Designing an antibody against 5-carboxymethyl-2-hydroxymuconate isomerase

The target is 5-carboxymethyl-2-hydroxymuconate isomerase from Pseudomonadota, possibly a single domain of it, and the binder is an antibody Fv. All structures and binding outcomes here are predictions, with no measurements behind them.

Target sequence: MPHCVIECPAELAQAPQIMPLMQAVHQAAVASGLFETPDIKVRVLPSAHYLVGGQPDAFVHVTTHILAGRSEQQKKQLADAVARAACAQLPQVAMITSEVRDIQREAYSNRRQAMAG

Starting antibody: VH: EVKLVESGGGLVKPGGSLKLSCTASGISSRYSAMSWVRQIPEKRLEWVASIILGFIILYPDSVKGRFTISRDNVRNILYLQMSSLRSEDTALYYCARGLSLDYWGQGTLVTVSS VL: DIVMTQAAFSNPVTLGTSASISCRSTKSVVNMLGNIQLYWYLQKPGQSPQLLIYQLSNRASGVPDRFSSSGSGTDFTLRISRVEAEDVGVYYCAQGIGLMWTFGGGTKLEIK

A model of the two together, with the target as the first chain:
């Protein structure tokens, strides 16, 4: 049930490159084999104000939120695959980073759980 | 306080070339989005080029292949290299800043005439 | 291409009354983030264009609240309440889908 959140400059979020980037991140999550494809969510969170090394230069950071329970190696491999997918789409952007974060299961809910009476 | 100044306009014959420059004055930093917009006599504004984040370069079909936008990040100078100029390229050329074109220069006149 | 259409002239207005300027697009101006990429610019006599409204309804810095903009679908309106002498000029609408701009032909606002 992953949430892949792409943070980038608002300029990039409005550019034609954003849809291929979102699709590449989606496909990296598919290729990991960790998720059912319909559960993968990808979205862009644009930044209106940003600095990289003190300059308004391009960056991309992807945070993939997953339910806790995967090994550190599985999370590292997923983070690497997402980063590689982003690098392939944006060869001119030097600052591309990716991380995987656990969602605490005890504090998580969804439509199915909320509707279970 | 941001002031954009265009230069390099002039009279040129059809088929000729010109290179326009746009400099920022005052205490301004490098901008992530810069554009060229021209104003054709009697009529409308027409966007002709944008450079965004140093690598996203966009043109309308009317100038694609003839105009090249570029930027010198060290000097903070925006350029428009125009080639294969036609009479319909005659216009006042503005540089403009931002995703909303929120600052405009005063323009530099390009006249393409025999 | 998305074509933006405006009438070339508005009726002359009396100072202190309201004016409306219409703009129509041939296609949706909503980008893939869901933001409406509709903009208004004023070009006063002898000046460069200046931004008034961005993304349909947001006033640019320093623009008085007597300027407002609304619209839905492909029809958009700039409203100017209490028209002042400095409001004279040509008003352009524009769209910025995909960071590729097109402008309307401009509407001239005149004072009686």
């Amino acid at each position: 049930m992953p949430h892949c959140v792409i943070e980038c400059p608002a300029e990039l979020a409005q550019a034609p490159q954003i849809m291929p980037l979102m699709q590449a991140v989606h496909q990296a999550a598919v290729a990991s084999g960790l998720f059912e494809t319909p559960d993968i969510k990808v979205r862009v969170l644009p930044s209106a104000h940003y600095l990289v090394g003190g300059q308004p230069d391009a960056f991309v950071h992807v945070t993939t939120h997953i339910l806790a329970g995967r090994s550190e190696q599985q999370k590292k491999q997923l983070a690497d695959a997402v980063a590689r997918a982003a690098c392939a789409q944006l060869p001119q952007v030097a600052m591309i980073t990716s991380e995987v974060r656990d969602i605490q299961r005890e504090a998580y809910s969804n439509r199915r759980q909320a509707m279970a009476g | 306080e941001v002031k954009l100044v265009e230069s390099g306009g002039g009279l040129v014959k059809p088929g000729g070339s010109l290179k326009l420059s746009c400099t920022a004055s005052g205490i301004s930093s490098r901008y992530s989005a810069m554009s060229w917009v021209r104003q054709i006599p009697e009529k409308r504004l027409e966007w002709v080029a944008s450079i965004i984040l140093g690598f996203i370069i966009l043109y309308p079909d009317s100038v694609k292949g003839r105009f090249t936008i570029s930027r010198d990040n060290v000097r903070n100078i925006l350029y428009l290299q125009m080639s294969s100029l036609r009479s319909e390229d005659t216009a006042l050329y503005y540089c403009a800043r931002g995703l909303s074109l929120d600052y405009w220069g005063q323009g530099t006149l390009v006249t393409v005439s025999s | 291409d998305i074509v933006m259409t405006q009438a070339a002239f508005s009726n002359p207005v009396t100072l202190g009354t309201s004016a409306s300027i219409s703009c129509r697009s041939t296609k949706s101006v909503v980008n893939m983030l869901g933001n409406i990429q509709l903009y208004w610019y004023l070009q006063k006599p002898g000046q460069s264009p200046q931004l008034l409204i961005y993304q349909l309804s947001n006033r640019a810095s320093g623009v008085p609240d007597r300027f407002s903009s609304s619209g839905s679908g492909t029809d958009f309106t700039l409203r100017i309440s209490r028209v002042e002498a400095e409001d004279v000029g040509v008003y352009y609408c524009a769209q910025g889908i995909g960071l590729m701009w097109t402008f309307g032909g401009g509407t001239k606002l005149e004072i009686k």

The site centres on the target's largely helical stretch from Pro9 to Met22, flanked by strand residues Val44 and Pro46 and loops around Asp57 and Gln92. Numbering runs sequentially along each chain, without an antibody scheme. Binder residues are marked heavy-chain or light-chain; all others belong to the target. Each step mutates the best design so far and is compared with it.

Heavy-chain Leu53, in CDR-H2, rests against Pro9, Glu11, Leu12 and Ala58, while heavy-chain Leu99, in CDR-H3, touches Ala10 and Glu11. Is heavy-chain Leu53Pro + Leu99Thr favourable for binding? It is predicted to be very unfavourable. No reliable binding arrangement emerges. Both mutations shrink nonpolar side chains, and proline also constrains the backbone, so either could be responsible.

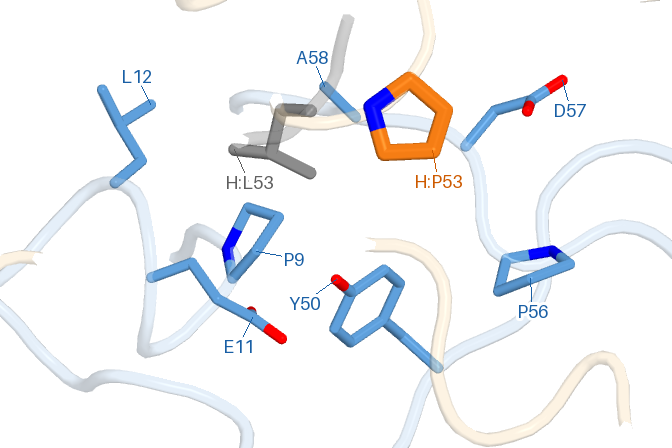
Heavy-chain Leu53Pro near Pro9, Glu11, Leu12 and Ala58, with the old side chain gray, the new one orange and target residues blue. Each close-up shows one of several predicted models, with close polar atoms joined by dashes; the text follows the consensus of the predictions, so the two can differ.

Does heavy-chain Leu53Gly, at the same patch, weaken or strengthen the association? It greatly weakens it in the model, again leaving the antibody without a dependable placement. Glycine removes the side chain and loosens the loop, suggesting that this patch needs filling.

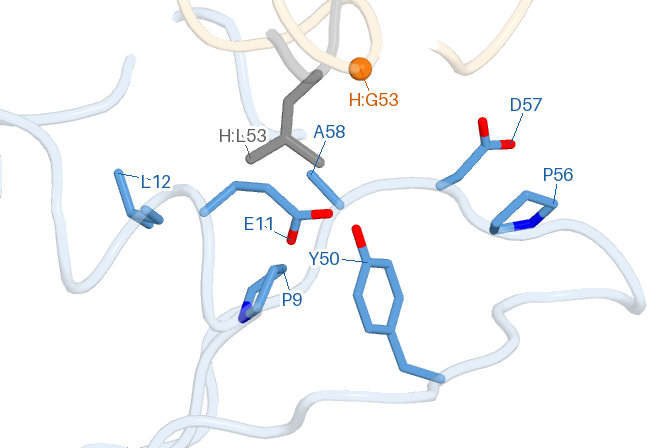
Heavy-chain Leu53Gly near Pro9, Glu11, Leu12 and Ala58.

Light-chain Gly98, in CDR-L3, only grazes Gln14 and Pro16. How does light-chain Gly98Tyr fare? About equally, by prediction, so it is not kept. The ring settles against Pro16 and light-chain Met32 reaches Met22, but heavy-chain Ile56 leaves Leu12. These changes may cancel.

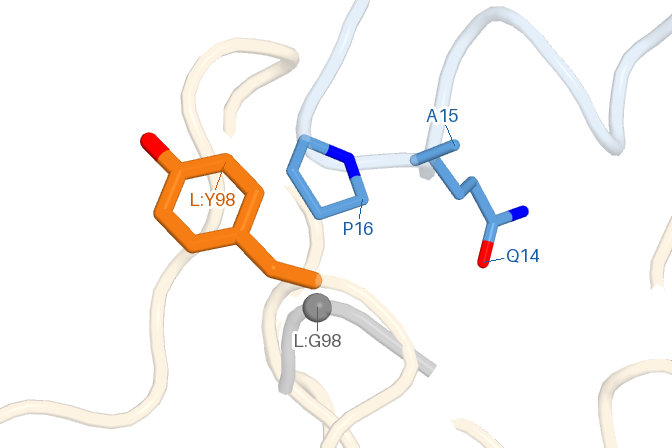
Light-chain Gly98Tyr beside Gln14, Ala15 and Pro16.

At those same two positions, is the effect of heavy-chain Leu53Phe + light-chain Gly98Val positive, negative or null? The computed effect is about null, and the starting design stays. The phenylalanine trades Leu12 for Tyr50 and Asp57, and the valine meets Pro16. The patch by Pro9 apparently tolerates a ring.

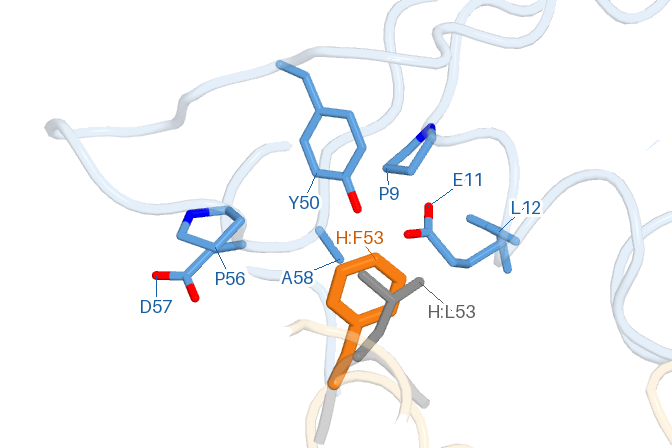
Heavy-chain Leu53Phe among Pro9, Glu11, Tyr50, Asp57 and Ala58.

Heavy-chain Ile56, in CDR-H2, lies against Leu12, Ala15 and Gln17, and heavy-chain Leu99 against Ala10 and Glu11. Is heavy-chain Ile56Met + Leu99Arg favourable? The prediction is strongly unfavourable, with no trustworthy complex. Arginine might pair with a glutamate, but its length and charge may suit this spot poorly. The flexible methionine could also be at fault.

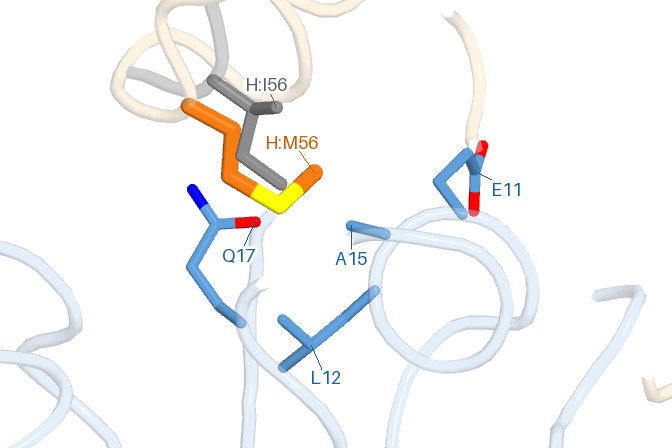
Heavy-chain Ile56Met near Glu11, Leu12, Ala15 and Gln17.

Heavy-chain Tyr31, in CDR-H1, has no consistent target contact, and light-chain Gly98 still skims Gln14 and Pro16. Does heavy-chain Tyr31Phe + light-chain Gly98Trp weaken or strengthen the association? It is predicted to strengthen it, and both mutations are kept. The tryptophan covers Ala15, Pro16, Ile18 and Met19, and light-chain Asn31 gains a hydrogen bond to Gln14. The phenylalanine makes no lasting contact, so the broad ring on a nonpolar surface is the likelier cause, though it is not tested alone.

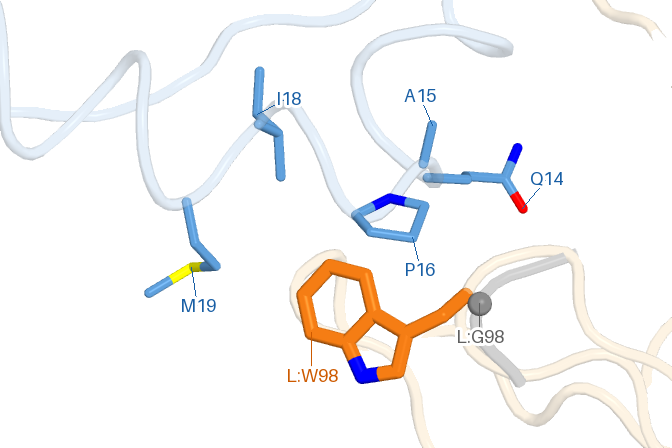
Light-chain Gly98Trp beside Ala15, Pro16, Ile18 and Met19.

Heavy-chain Ile52, in CDR-H2, and heavy-chain Leu99 both press on Glu11. How does heavy-chain Ile52Asn + Leu99His fare? Far worse in the prediction, which finds no convincing way to dock. Both replacements are more polar and may cover the glutamate's carbon stem poorly, but their effects cannot be separated.

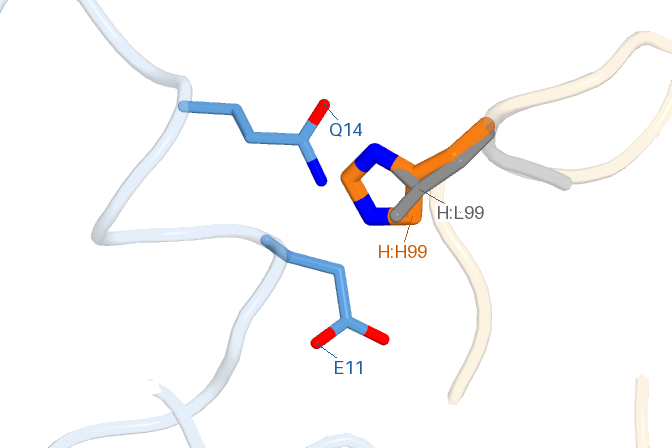
Heavy-chain Leu99His near Glu11 and Gln14, with the variant laid onto the earlier design's pose.

Heavy-chain Leu53 still fills its patch, and light-chain Leu99, in CDR-L3, touches Gln14 and Ala15. What is the effect of heavy-chain Leu53Met + light-chain Leu99Tyr on affinity? Roughly null as computed, so neither is kept. The methionine swaps Leu12 for Tyr50, and the tyrosine adds packing and a backbone hydrogen bond at Glu11. Heavy-chain Phe31 reaches Pro56 and Asp57, but heavy-chain Ser32 loses its hydrogen bond to Glu11, perhaps offsetting the gains.

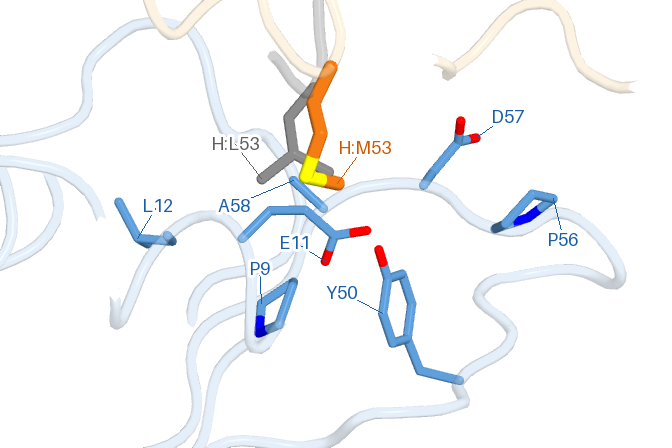
Heavy-chain Leu53Met near Pro9, Glu11, Tyr50 and Ala58.

With the leucine still on Pro9, Glu11, Leu12 and Ala58, is heavy-chain Leu53Phe favourable alone? It is predicted to be favourable and is carried forward. The ring again exchanges Leu12 for Tyr50 and Asp57. Heavy-chain Ser32 switches its hydrogen bond from Glu11 to Tyr50, while light-chain Asn31 loses its bond to Gln14. Broader packing may help, though the earlier neutral pairing suggests that context matters.

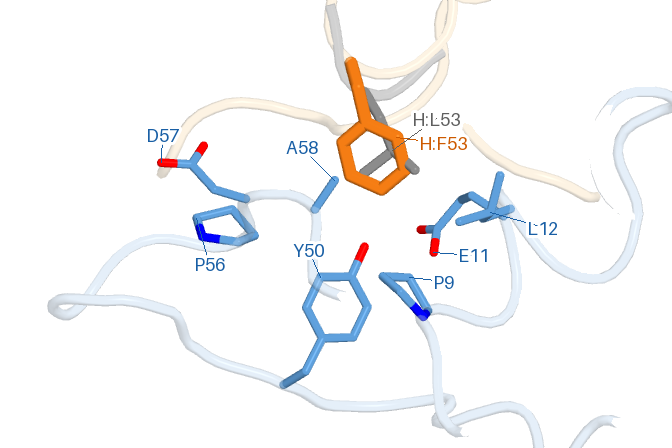
Heavy-chain Leu53Phe beside Pro9, Glu11, Tyr50, Asp57 and Ala58.

Light-chain Leu33, in CDR-L1, now only brushes Ala13, Gln14, Val44 and Pro46. Does light-chain Leu33Tyr weaken or strengthen the association? It strengthens it in the model and is kept. The tyrosine lies against Ala13, Val44 and Pro46 and hydrogen-bonds to the Ala13 backbone. Its longer reach probably bridges a gap between helix and strand.

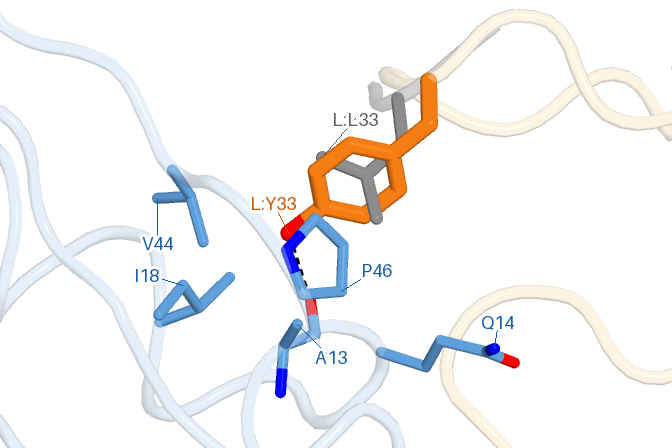
Light-chain Leu33Tyr beside Ala13, Val44 and Pro46.

Heavy-chain Ser32, in CDR-H1, touches Glu11 and hydrogen-bonds to Tyr50 and the Pro56 backbone, while heavy-chain Phe53 spans Pro9, Glu11, Tyr50, Asp57 and Ala58. How does heavy-chain Ser32Gly + Phe53Leu fare? Better, by prediction, and both are kept. The glycine hardly meets Glu11, the leucine recovers its original contacts, and heavy-chain Phe31 settles on Gln55, Pro56 and Asp57. Removing the serine may let the loop sit closer, but neither mutation is isolated here.

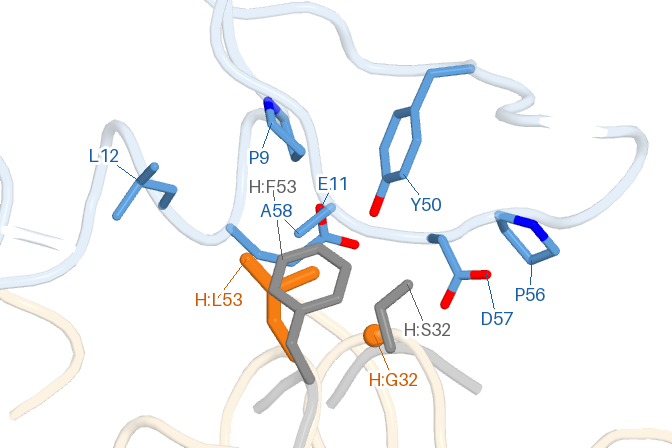
Heavy-chain Phe53Leu + Ser32Gly near Pro9, Glu11, Leu12, Tyr50 and Pro56.

Heavy-chain Phe31 now holds that loop, and light-chain Trp98 covers Ala15, Pro16, Ile18 and Met19. Is the effect of heavy-chain Phe31Tyr + light-chain Trp98Asp positive, negative or null? The predicted effect is negative, so both are dropped. The tyrosine loses Gln55, the aspartate retains only Pro16, and light-chain Tyr33 slips off Pro46. A small charged group on a nonpolar surface is a plausible cause, though the tyrosine may contribute.

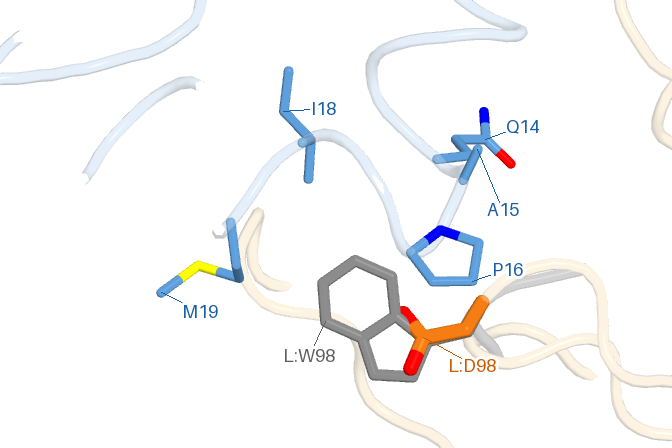
Light-chain Trp98Asp near Ala15, Pro16, Ile18 and Met19.

Light-chain Tyr33 links Ala13 with Val44 and Pro46, and light-chain Leu99 touches Gln14 and Ala15. Is light-chain Tyr33Asn + Leu99Tyr favourable? It is predicted to be very unfavourable. The asparagine merely skims Gln14, while the new tyrosine adds Glu11. Since light-chain Leu99Tyr was tolerated in an earlier pair, the lost ring and its hydrogen bond are the likelier explanation.

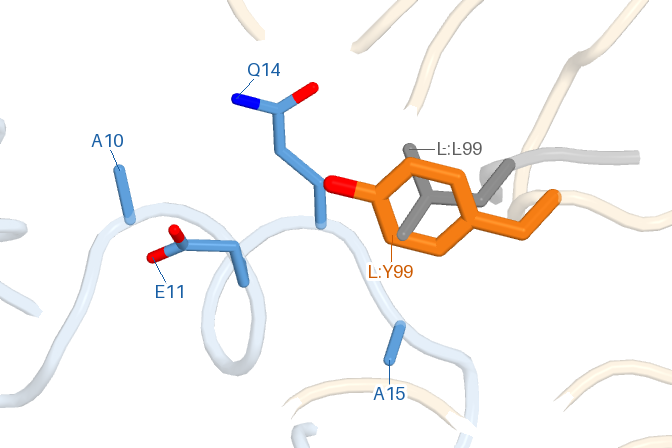
Light-chain Leu99Tyr beside Glu11, Gln14 and Ala15.

Heavy-chain Ile52 leans on Glu11. Does heavy-chain Ile52Ser weaken or strengthen the association? It weakens it sharply in the model. Serine still touches Glu11, but nearby contacts shift: heavy-chain Phe55 and heavy-chain Ile56 leave Leu90 and Gln17, respectively, and both meet Leu12. The contacts alone do not explain so large a drop; isoleucine's bulk may brace the loop.

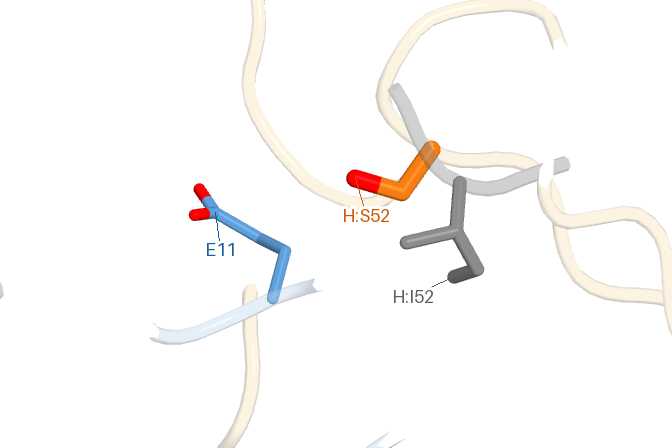
Heavy-chain Ile52Ser beside Glu11.

Heavy-chain Leu58, in CDR-H2, rests on Pro16. How does heavy-chain Leu58Tyr fare? It is predicted to fare worse and is not kept. The tyrosine retains Pro16 and hydrogen-bonds to Gln17, but the antibody loses packing at Leu90, Pro46 and light-chain Leu99's contact with Ala15. The larger ring may nudge the whole interface.

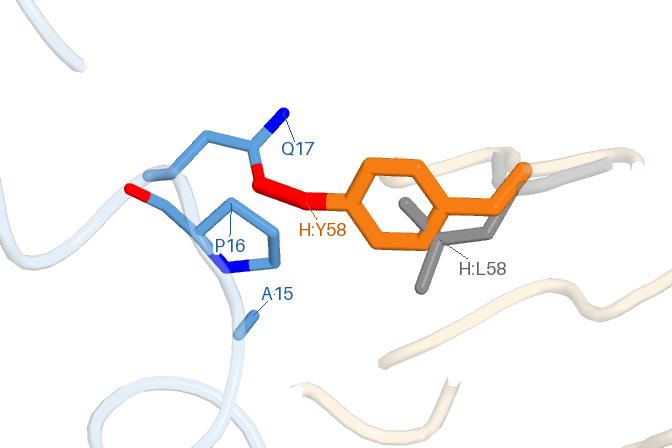
Heavy-chain Leu58Tyr beside Ala15, Pro16 and Gln17.

The best design overall carries heavy-chain Tyr31Phe + Ser32Gly and light-chain Leu33Tyr + Gly98Trp. It is predicted to bind far better than the start, with a confidently modelled interface.

Final antibody: VH: EVKLVESGGGLVKPGGSLKLSCTASGISSRFGAMSWVRQIPEKRLEWVASIILGFIILYPDSVKGRFTISRDNVRNILYLQMSSLRSEDTALYYCARGLSLDYWGQGTLVTVSS VL: DIVMTQAAFSNPVTLGTSASISCRSTKSVVNMYGNIQLYWYLQKPGQSPQLLIYQLSNRASGVPDRFSSSGSGTDFTLRISRVEAEDVGVYYCAQGIWLMWTFGGGTKLEIK

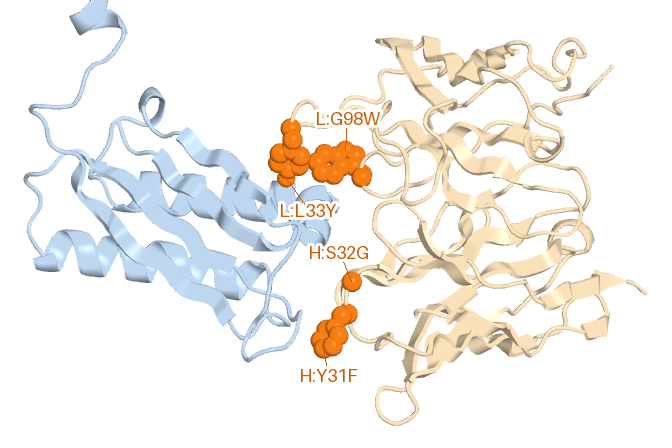
The final complex, with the target pale blue, the binder pale orange and side chains that differ from the start as orange spheres.

The predictions favour a largely nonpolar grip on the helical stretch. Around Pro9 and Glu11, they favour heavy-chain Ile52 and a substantial hydrophobic residue at heavy-chain 53, leucine or phenylalanine depending on context. Heavy-chain Leu99 is best retained, although its replacements were only tried in pairs. Heavy-chain Phe55 on Leu90, Gln92 and Val93, heavy-chain Ile56 on Ala15 and Gln17, and heavy-chain Leu58 on Pro16 extend that grip, while heavy-chain Arg30 forms a salt bridge with Asp57.

At the edges, the predictions favour aromatic rings: light-chain Trp98 over Ala15 to Met19, light-chain Tyr33 between Ala13 and the strand, and heavy-chain Phe31, with glycine next to it, on Gln55 to Asp57. They argue against small, polar or charged replacements at the hydrophobic anchors, and against gaining a hydrogen bond at the cost of packing elsewhere.